Mutating a minibinder against a Streptomyces ArsR-type domain

The binder covered a largely helical surface of an HTH ArsR-type domain-containing protein from Streptomyces, where leucine, phenylalanine and alanine side chains lay among polar and charged ones. All structures, contacts and binding effects described here were computed, and none was measured.

Target sequence: MSGRADSGTGRVIRPGAAVPGDDLQVFLKALTSGTRQKLFAHFADGEELTVGEVAERAGLGPSTTSEHLAVLRRGGLLQSTRSGKLVRYRADREGIAELLGQLHTYLLAPSAPEPEDIPPAHG

Starting binder, 92 residues: SAEIERLIQEISDFARRLERGEPVSAEEFRRLLRRGVEVIEEYEPDPELVRKFKEVSEVAGSRAVLEKPEARRGLLIFLATMLMMLEAAAQQ

Folding the sequences together gives this model.
Amino acid sequence: MSGRADSGTGRVIRPGAAVPGDDLQVFLKALTSGTRQKLFAHFADGEELTVGEVAERAGLGPSTTSEHLAVLRRGGLLQSTRSGKLVRYRADREGIAELLGQLHTYLLAPSAPEPEDIPPAHG
Amino acid sequence: SAEIERLIQEISDFARRLERGEPVSAEEFRRLLRRGVEVIEEYEPDPELVRKFKEVSEVAGSRAVLEKPEARRGLLIFLATMLMMLEAAAQQ
């Protein structure tokens, strides 16, 4: 059960194992809510929005919205900045691209060592 | 748009079959991924992000990857990410 101790450890494990690394699993968790998927849509045009602005657009309570945005931020889908007492969120496009790169590596690792066909050193 | 919403439904249905470990068509998958990338390319302003979607789609659509059980979770992560982007596009 704990051969590589990947589950429950919190440390990132290199791609190529039976499960994705911790960053990818947190990313997936952020996306498993249809509500969170729809909330992300409000940031598609690069807008920076406060919790209140998102809550108003989504028709959700501010507390519920704040929880969803925090999950999206932890998952790498949003980033936040503080300006005075306000926290504004925006899409983290660089973070998303980085996680897609990790996915690319993960998908290649189980049976292919590189993106191109590189012959083995011996043979 | 109604076309994007239909694509969202098709990809969601495919993802459910994939999650259950059911046999799936590699040709159907590649078609869905191509359609998804085309929408993302039209609506996503960041060309680096579009390029990443294209790169992962090419690998994900390969029969060798689709048939490996150990790749299933990564494919589901990718499909969820694509669905998020398609939902954003549908709202524009």
């Amino acid at each position: 059960m704990s051969g590589r101790a990947d589950s429950g450890t919190g440390r990132v494990i290199r791609p190529g194992a039976a499960v994705p690394g911790d960053d990818l699993q947190v990313f997936l968790k952020a996306l498993t809510s249809g509500t969170r998927q729809k909330l992300f849509a409000h940031f598609a045009d690069g807008e920076e929005l406060t919790v209140g602005e998102v809550a108003e657009r989504a028709g959700l309570g501010p507390s519920t919205t704040s929880e969803h945005l925090a999950v999206l931020r932890r998952g790498g889908l949003l980033q936040s900045t503080r300006s005075g007492k306000l926290v504004r969120y925006r899409a983290d496009r660089e973070g998303i691209a980085e996680l897609l790169g990790q996915l690319h590596t993960y998908l290649l690792a189980p049976s292919a060592p590189e993106p191109e066909d590189i012959p083995p050193a011996h043979g | 748009s109604a076309e994007i919403e239909r694509l969202i439904q098709e990809i969601s249905d495919f993802a459910r079959r994939l999650e259950r470990g059911e046999p799936v068509s590699a040709e159907e998958f590649r078609r869905l991924l191509r359609r998804g990338v085309e929408v993302i390319e039209e609506y996503e302003p960041d060309p680096e992000l579009v390029r990443k979607f294209k790169e992962v789609s090419e690998v994900a659509g390969s029969r060798a990857v689709l048939e490996k059980p150990e790749a299933r979770r990564g494919l589901l992560i990718f499909l969820a990410t694509m669905l998020m982007m398609l939902e954003a596009a549908a709202q524009q």

Binder helix 3 ran along the target from R93 to L108, while helix 5 reached from target P20 across F27 and L31 to A41. Each step mutated the parent, meaning the best design up to that point, and was judged against it.

The first step was E87I, which left predicted binding about the same. The glutamate in binder helix 5 had formed a salt bridge with target K38, whereas the isoleucine rested against target Q37. The new packing may have offset the lost charge pair. The starting design remained the parent.

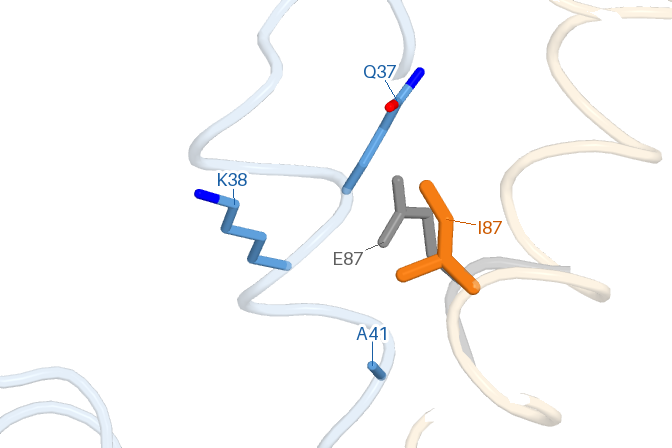
E87I beside target Q37, K38 and A41, with the old side chain gray, the new one orange and target residues blue. Here and below, any dashes link polar atoms that lie close in one sampled model; the text goes by what most predictions agree on, which may be fewer bonds.

K52I+A80K+M85S was likely a major setback, as the binder could no longer be placed reliably on the target. K52 in helix 3 had lain against target A97 and L100. In helix 5, A80 had met target L31 and M85 had grazed target F40. A charge beside L31 or the loss of lysine's long chain could have hurt, but the effects could not be separated.

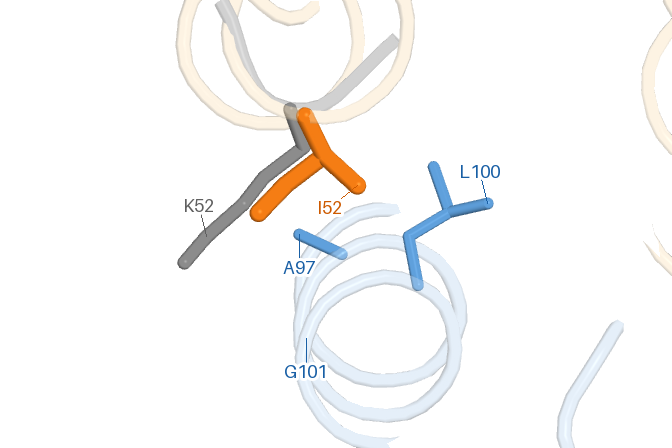
K52I near target A97, L100 and G101, with the variant overlaid on the parent's pose.

K68I, compared with the parent, gave much looser predicted binding and no dependable docking arrangement. This binder loop lysine had only brushed target L107 and S111, so its contacts did not explain an effect of that size.

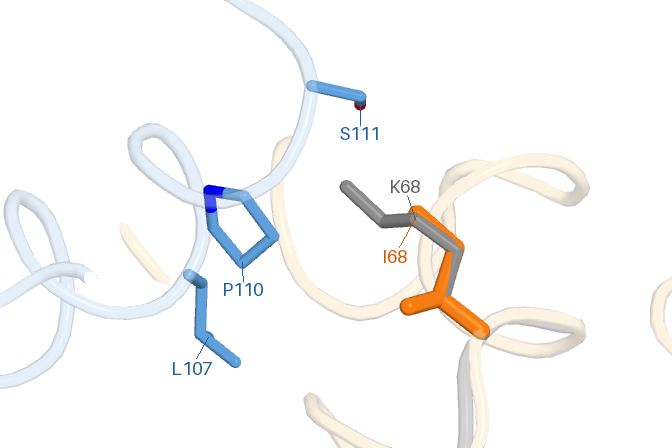
K68I near target L107, P110 and S111, with the variant overlaid on the parent's pose.

With F53Q+R73E+Q92Y applied, the hold on the target was expected to weaken. Q53 in helix 3 still touched target L100, and E73 in helix 5 kept target P20 while adding L28. At the binder's tip, Y92 hydrogen-bonded to target D45, which Q92 had scarcely reached. Elsewhere, binder T81 and M84 gained target L100 and I96 respectively, and binder P45 lost target R93. Replacing an aromatic ring with a polar amide beside a leucine was one plausible cost, though it was not tested alone.

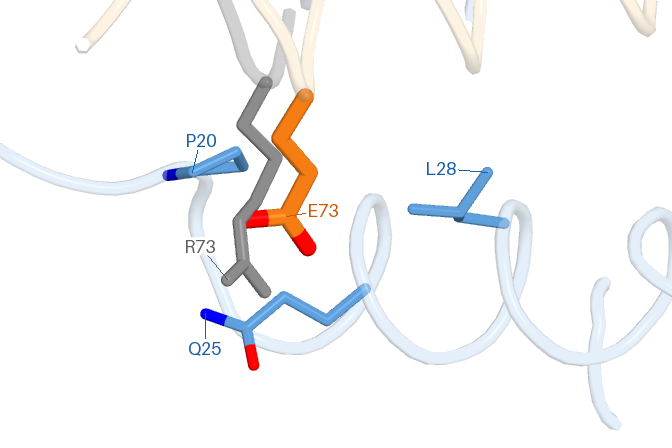
R73E with target P20, Q25 and L28.

Next came T81S, which was predicted to help binding. Both threonine and serine at this helix 5 position sat against target F27. Serine keeps the hydroxyl and drops a methyl group, so it may have let the helix settle more comfortably against the ring. The T81S design became the parent.

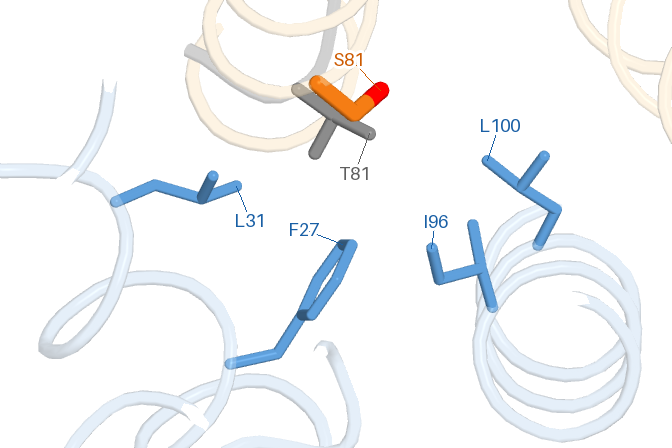
T81S among target F27, L31, I96 and L100.

A64S was likely a wash for binding. Neither residue at this position in binder helix 4 made lasting contact with the target, so the added hydroxyl apparently had nothing to engage. It was not kept.

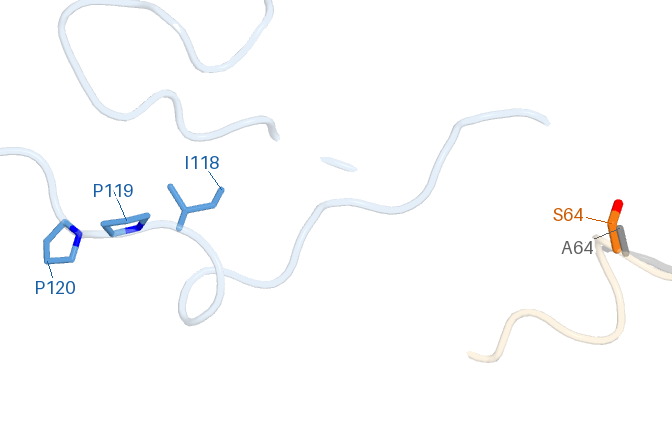
A64S with target I118, P119 and P120.

Relative to the parent, E44D produced looser binding in the prediction. The glutamate, in a binder loop, had both packed against target R93 and formed a salt bridge with it. Aspartate, one methylene shorter, kept the bridge but lost the packing. This suggested that reach mattered here as well as charge.

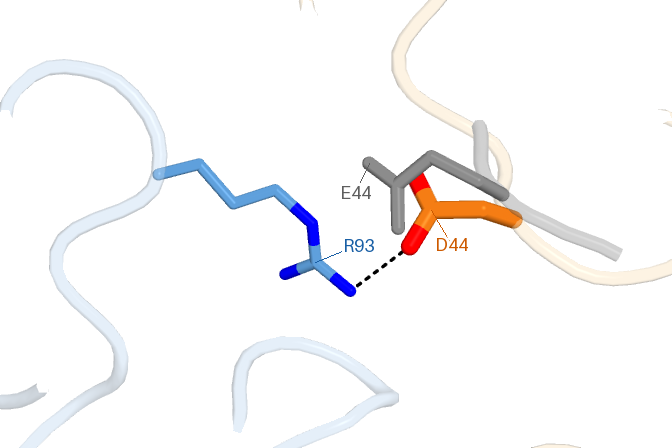
E44D beside target R93.

When R73Y was applied, predicted binding persisted roughly unchanged. The arginine had rested on target P20, and the tyrosine covered P20, Q25 and L28. A wider footprint at this end of helix 5 brought no evident benefit, so the parent kept its arginine.

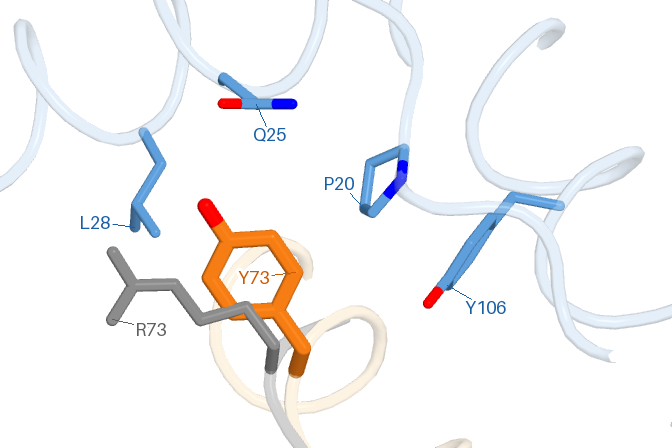
R73Y with target P20, Q25, L28 and Y106.

The next mutation, K68P, made little difference to predicted binding. In this parent, K68 had hydrogen-bonded to the backbone of target A109, while the proline had no stable partner. Binder E70 also lost its hydrogen bond to target S111, and binder L75 came away from target L107. However, binder R63 now bonded to the backbone of target L107 and A109, perhaps standing in for the lysine. The parent was retained.

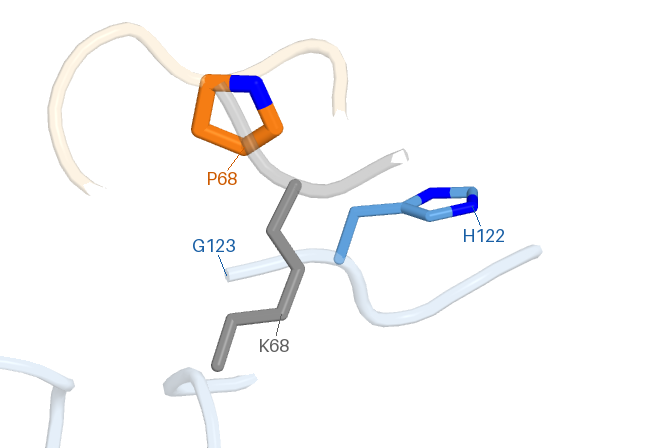
K68P with target H122 and G123, with the old binder overlaid on the new pose.

E48I+K52W+M84Y was likely a severe setback and yielded no trustworthy bound structure. In helix 3, E48 had only skimmed target A97, and K52 had lain on A97 and L100. M84 in helix 5 had nestled among target L31, F40 and L77. Large, rigid rings may not have fitted where flexible chains had, although no single mutation could be blamed.

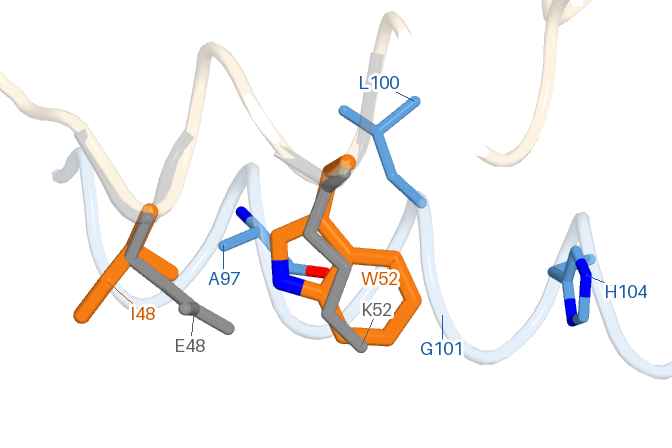
K52W and E48I near target A97, L100, G101 and H104, with the variant overlaid on the parent's pose.

Set against the parent, A60G gave equivalent predicted binding. The helix 3 alanine had made only glancing contact with target L107, and glycine made none that lasted. The methyl group seemed to contribute little, and the mutation was not carried forward.

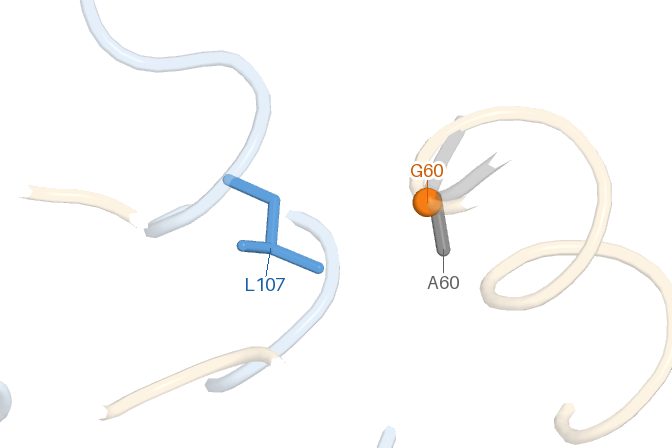
A60G beside target L107.

With V56A in place, binding was expected to weaken sharply, and no convincing complex was found. The valine in helix 3 had fitted against target L100, L103 and H104. Alanine lacks its two branching methyl groups and probably left a gap in this mostly nonpolar patch.

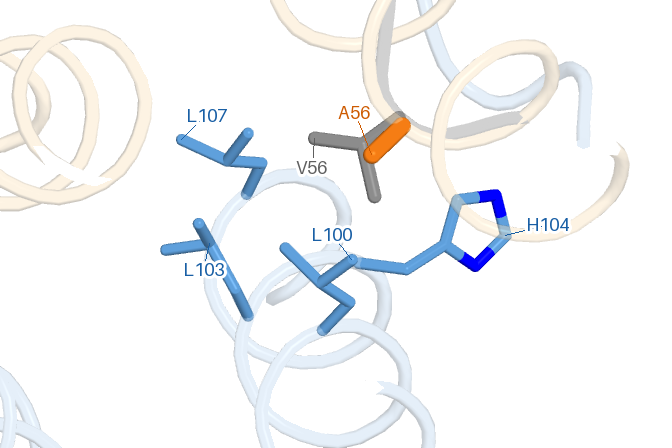
V56A near target L100, L103, H104 and L107, with the variant overlaid on the parent's pose.

Then came V56N, which badly hurt predicted binding and also left the binder without a reliable placement. Asparagine is close to valine in size, but its amide would have had to give up water to sit against target L100 and L103. Together with V56A, this suggested that the position needed both bulk and nonpolar character.

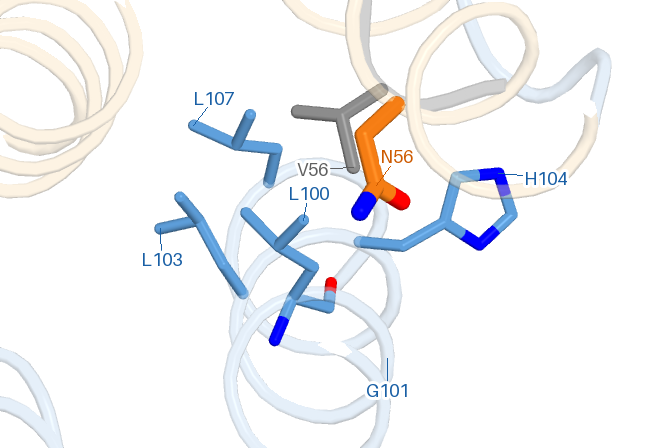
V56N near target L100, G101, L103, H104 and L107, with the variant overlaid on the parent's pose.

E70Q was likely an improvement in binding. Early in helix 5, both residues hydrogen-bonded through their backbone to target Y106, and both touched and hydrogen-bonded to target S111. Far away, binder Q92 gained a hydrogen bond to target D45. Removing the negative charge may have helped, but the unchanged local contacts did not show why. This design, carrying T81S+E70Q, became the parent.

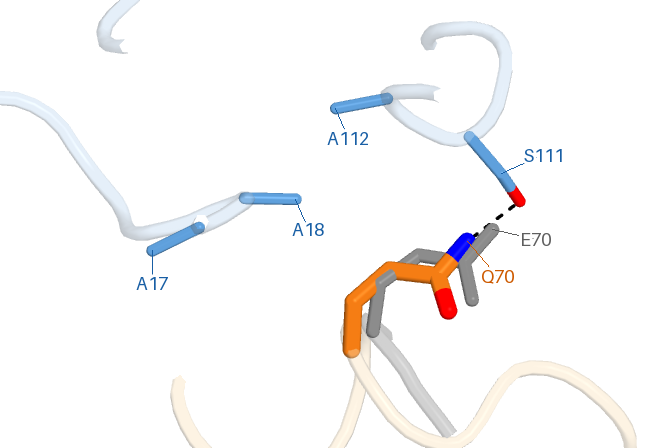
E70Q with target A17, A18, S111 and A112.

K68M, measured against that parent only in the prediction, produced far looser binding. The lysine had donated hydrogen bonds to the backbone of target L107 and A109, where a helix ends and carbonyl groups are typically exposed. Methionine has similar length but no donor, and it found no lasting contact. Binder Q70 also lost target S111, and binder Q92 lost target D45. The results at position 68 suggested that this helix end needed a donor, which R63 had supplied in the proline variant.

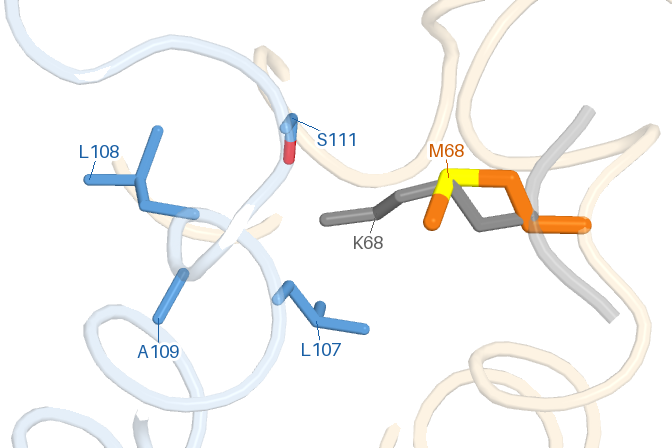
K68M with target L107, L108, A109 and S111.

When R73N+A80K+L83F was applied to helix 5, predicted binding weakened greatly. N73 stayed on target P20 but lacked the hydrogen bond that arginine made to target Q25 in this parent. K80 added target L28 to alanine's contact with L31, and F83 pressed on target Q37, which leucine had hardly touched. Binder K68 lost its bond to target A109, and binder Q70 no longer packed against target S111. Both variants containing A80K fared poorly, hinting that a charged chain did not suit these leucines, though it was never tested alone.

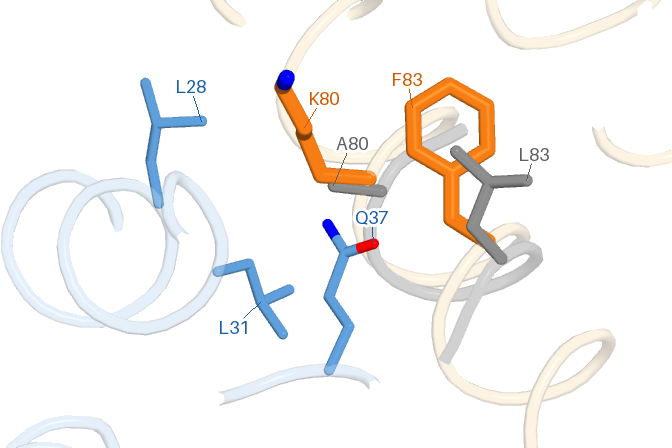
A80K and L83F with target L28, L31 and Q37.

The following step, L49I+F53Y+M84L, was predicted to hurt binding substantially. In helix 3, I49 kept leucine's partners, target R93, I96 and A97, and Y53 remained on target L100. In helix 5, L84 held target L31 and F40 but traded L77 for Q37. Altered branching or a hydroxyl in a nonpolar site may have spoiled the fit, but the small contact changes did not account for so large a drop.

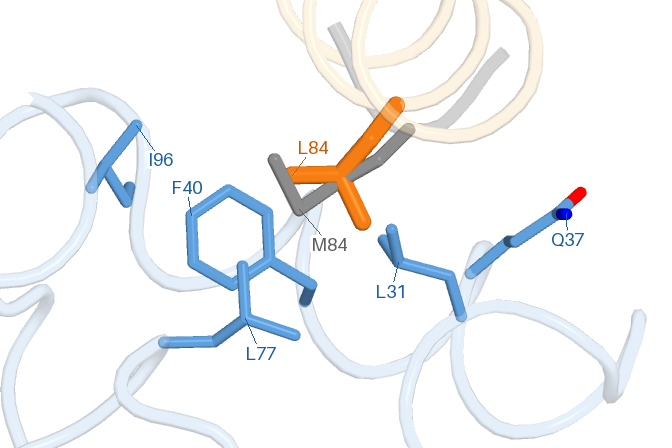
M84L with target L31, Q37, F40, L77 and I96.

G74Q was likely a setback for binding. The helix 5 glycine had lain just within reach of target P20, L103, Y106 and L107. Glutamine packed against L103 and Y106, while binder V56 lost its contact with L103. The added side chain may have wedged into a space where the two proteins needed to approach closely.

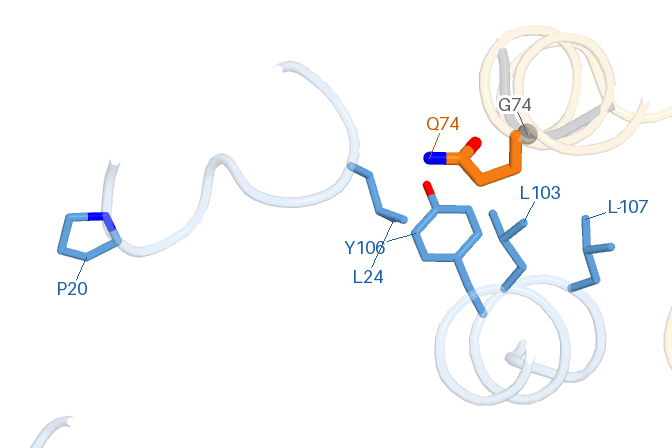
G74Q among target P20, L24, L103, Y106 and L107.

L66F+L83I+E87R, compared with the parent, produced tighter predicted binding. Position 66 in helix 4 stayed clear of the target, and position 83 only grazed target Q37 before and after. E87 in this parent had merely skirted target Q37, K38 and A41, whereas R87 packed against Q37 and hydrogen-bonded to it. Binder L75 lost target L107, and binder Q92 lost its bond to target D45. The arginine offered the most visible explanation, but its share of the gain was not isolated. All three mutations were kept.

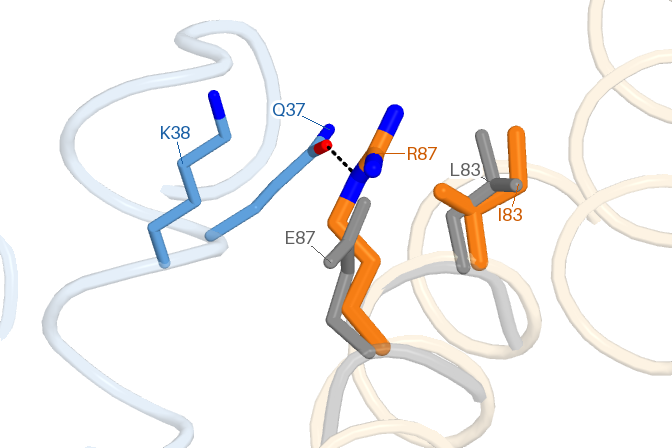
E87R and L83I with target Q37 and K38.

The best design overall therefore carried L66F+E70Q+T81S+L83I+E87R. It was predicted to bind far better than the starting design, with a confidently modelled interface.

Final binder: SAEIERLIQEISDFARRLERGEPVSAEEFRRLLRRGVEVIEEYEPDPELVRKFKEVSEVAGSRAVFEKPQARRGLLIFLASMIMMLRAAAQQ

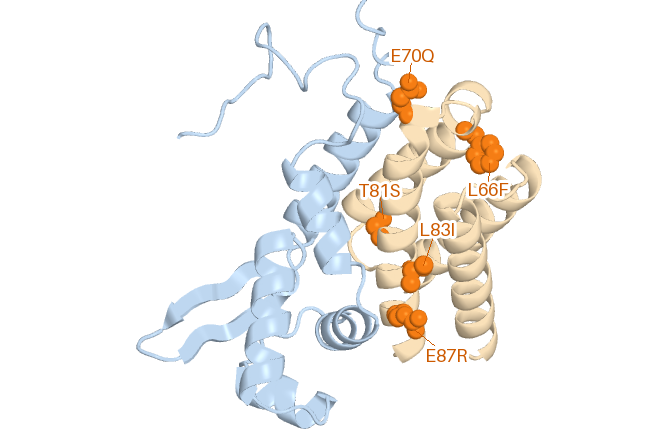
The final complex, with the target pale blue, the binder pale orange and side chains that differ from the start shown as orange spheres.

Overall, the predictions favored a closely fitted nonpolar core on the binder. V56 against target L100, L103 and H104 had the clearest support, tolerating neither alanine nor asparagine. L49, K52, F53 and M84 also lined the interface, and every variant that changed them fared worse, though always with other mutations present. V59, I77 and F78 covered further target leucines but were not varied. Small binder residues were preferred where helix 5 came close: glycine at 74, serine at 81 against target F27 and, less certainly, alanine at 80 against target L31.

Around that core, the predictions favored polar binder residues with enough reach: glutamate at 44 for target R93, lysine at 68 for the backbone of target L107 and A109, neutral glutamine at 70 and, tentatively, arginine at 87 for target Q37. The changes to avoid were shortening E44, shrinking V56 or making it polar, crowding G74, and removing K68 without another hydrogen-bond donor to take its place.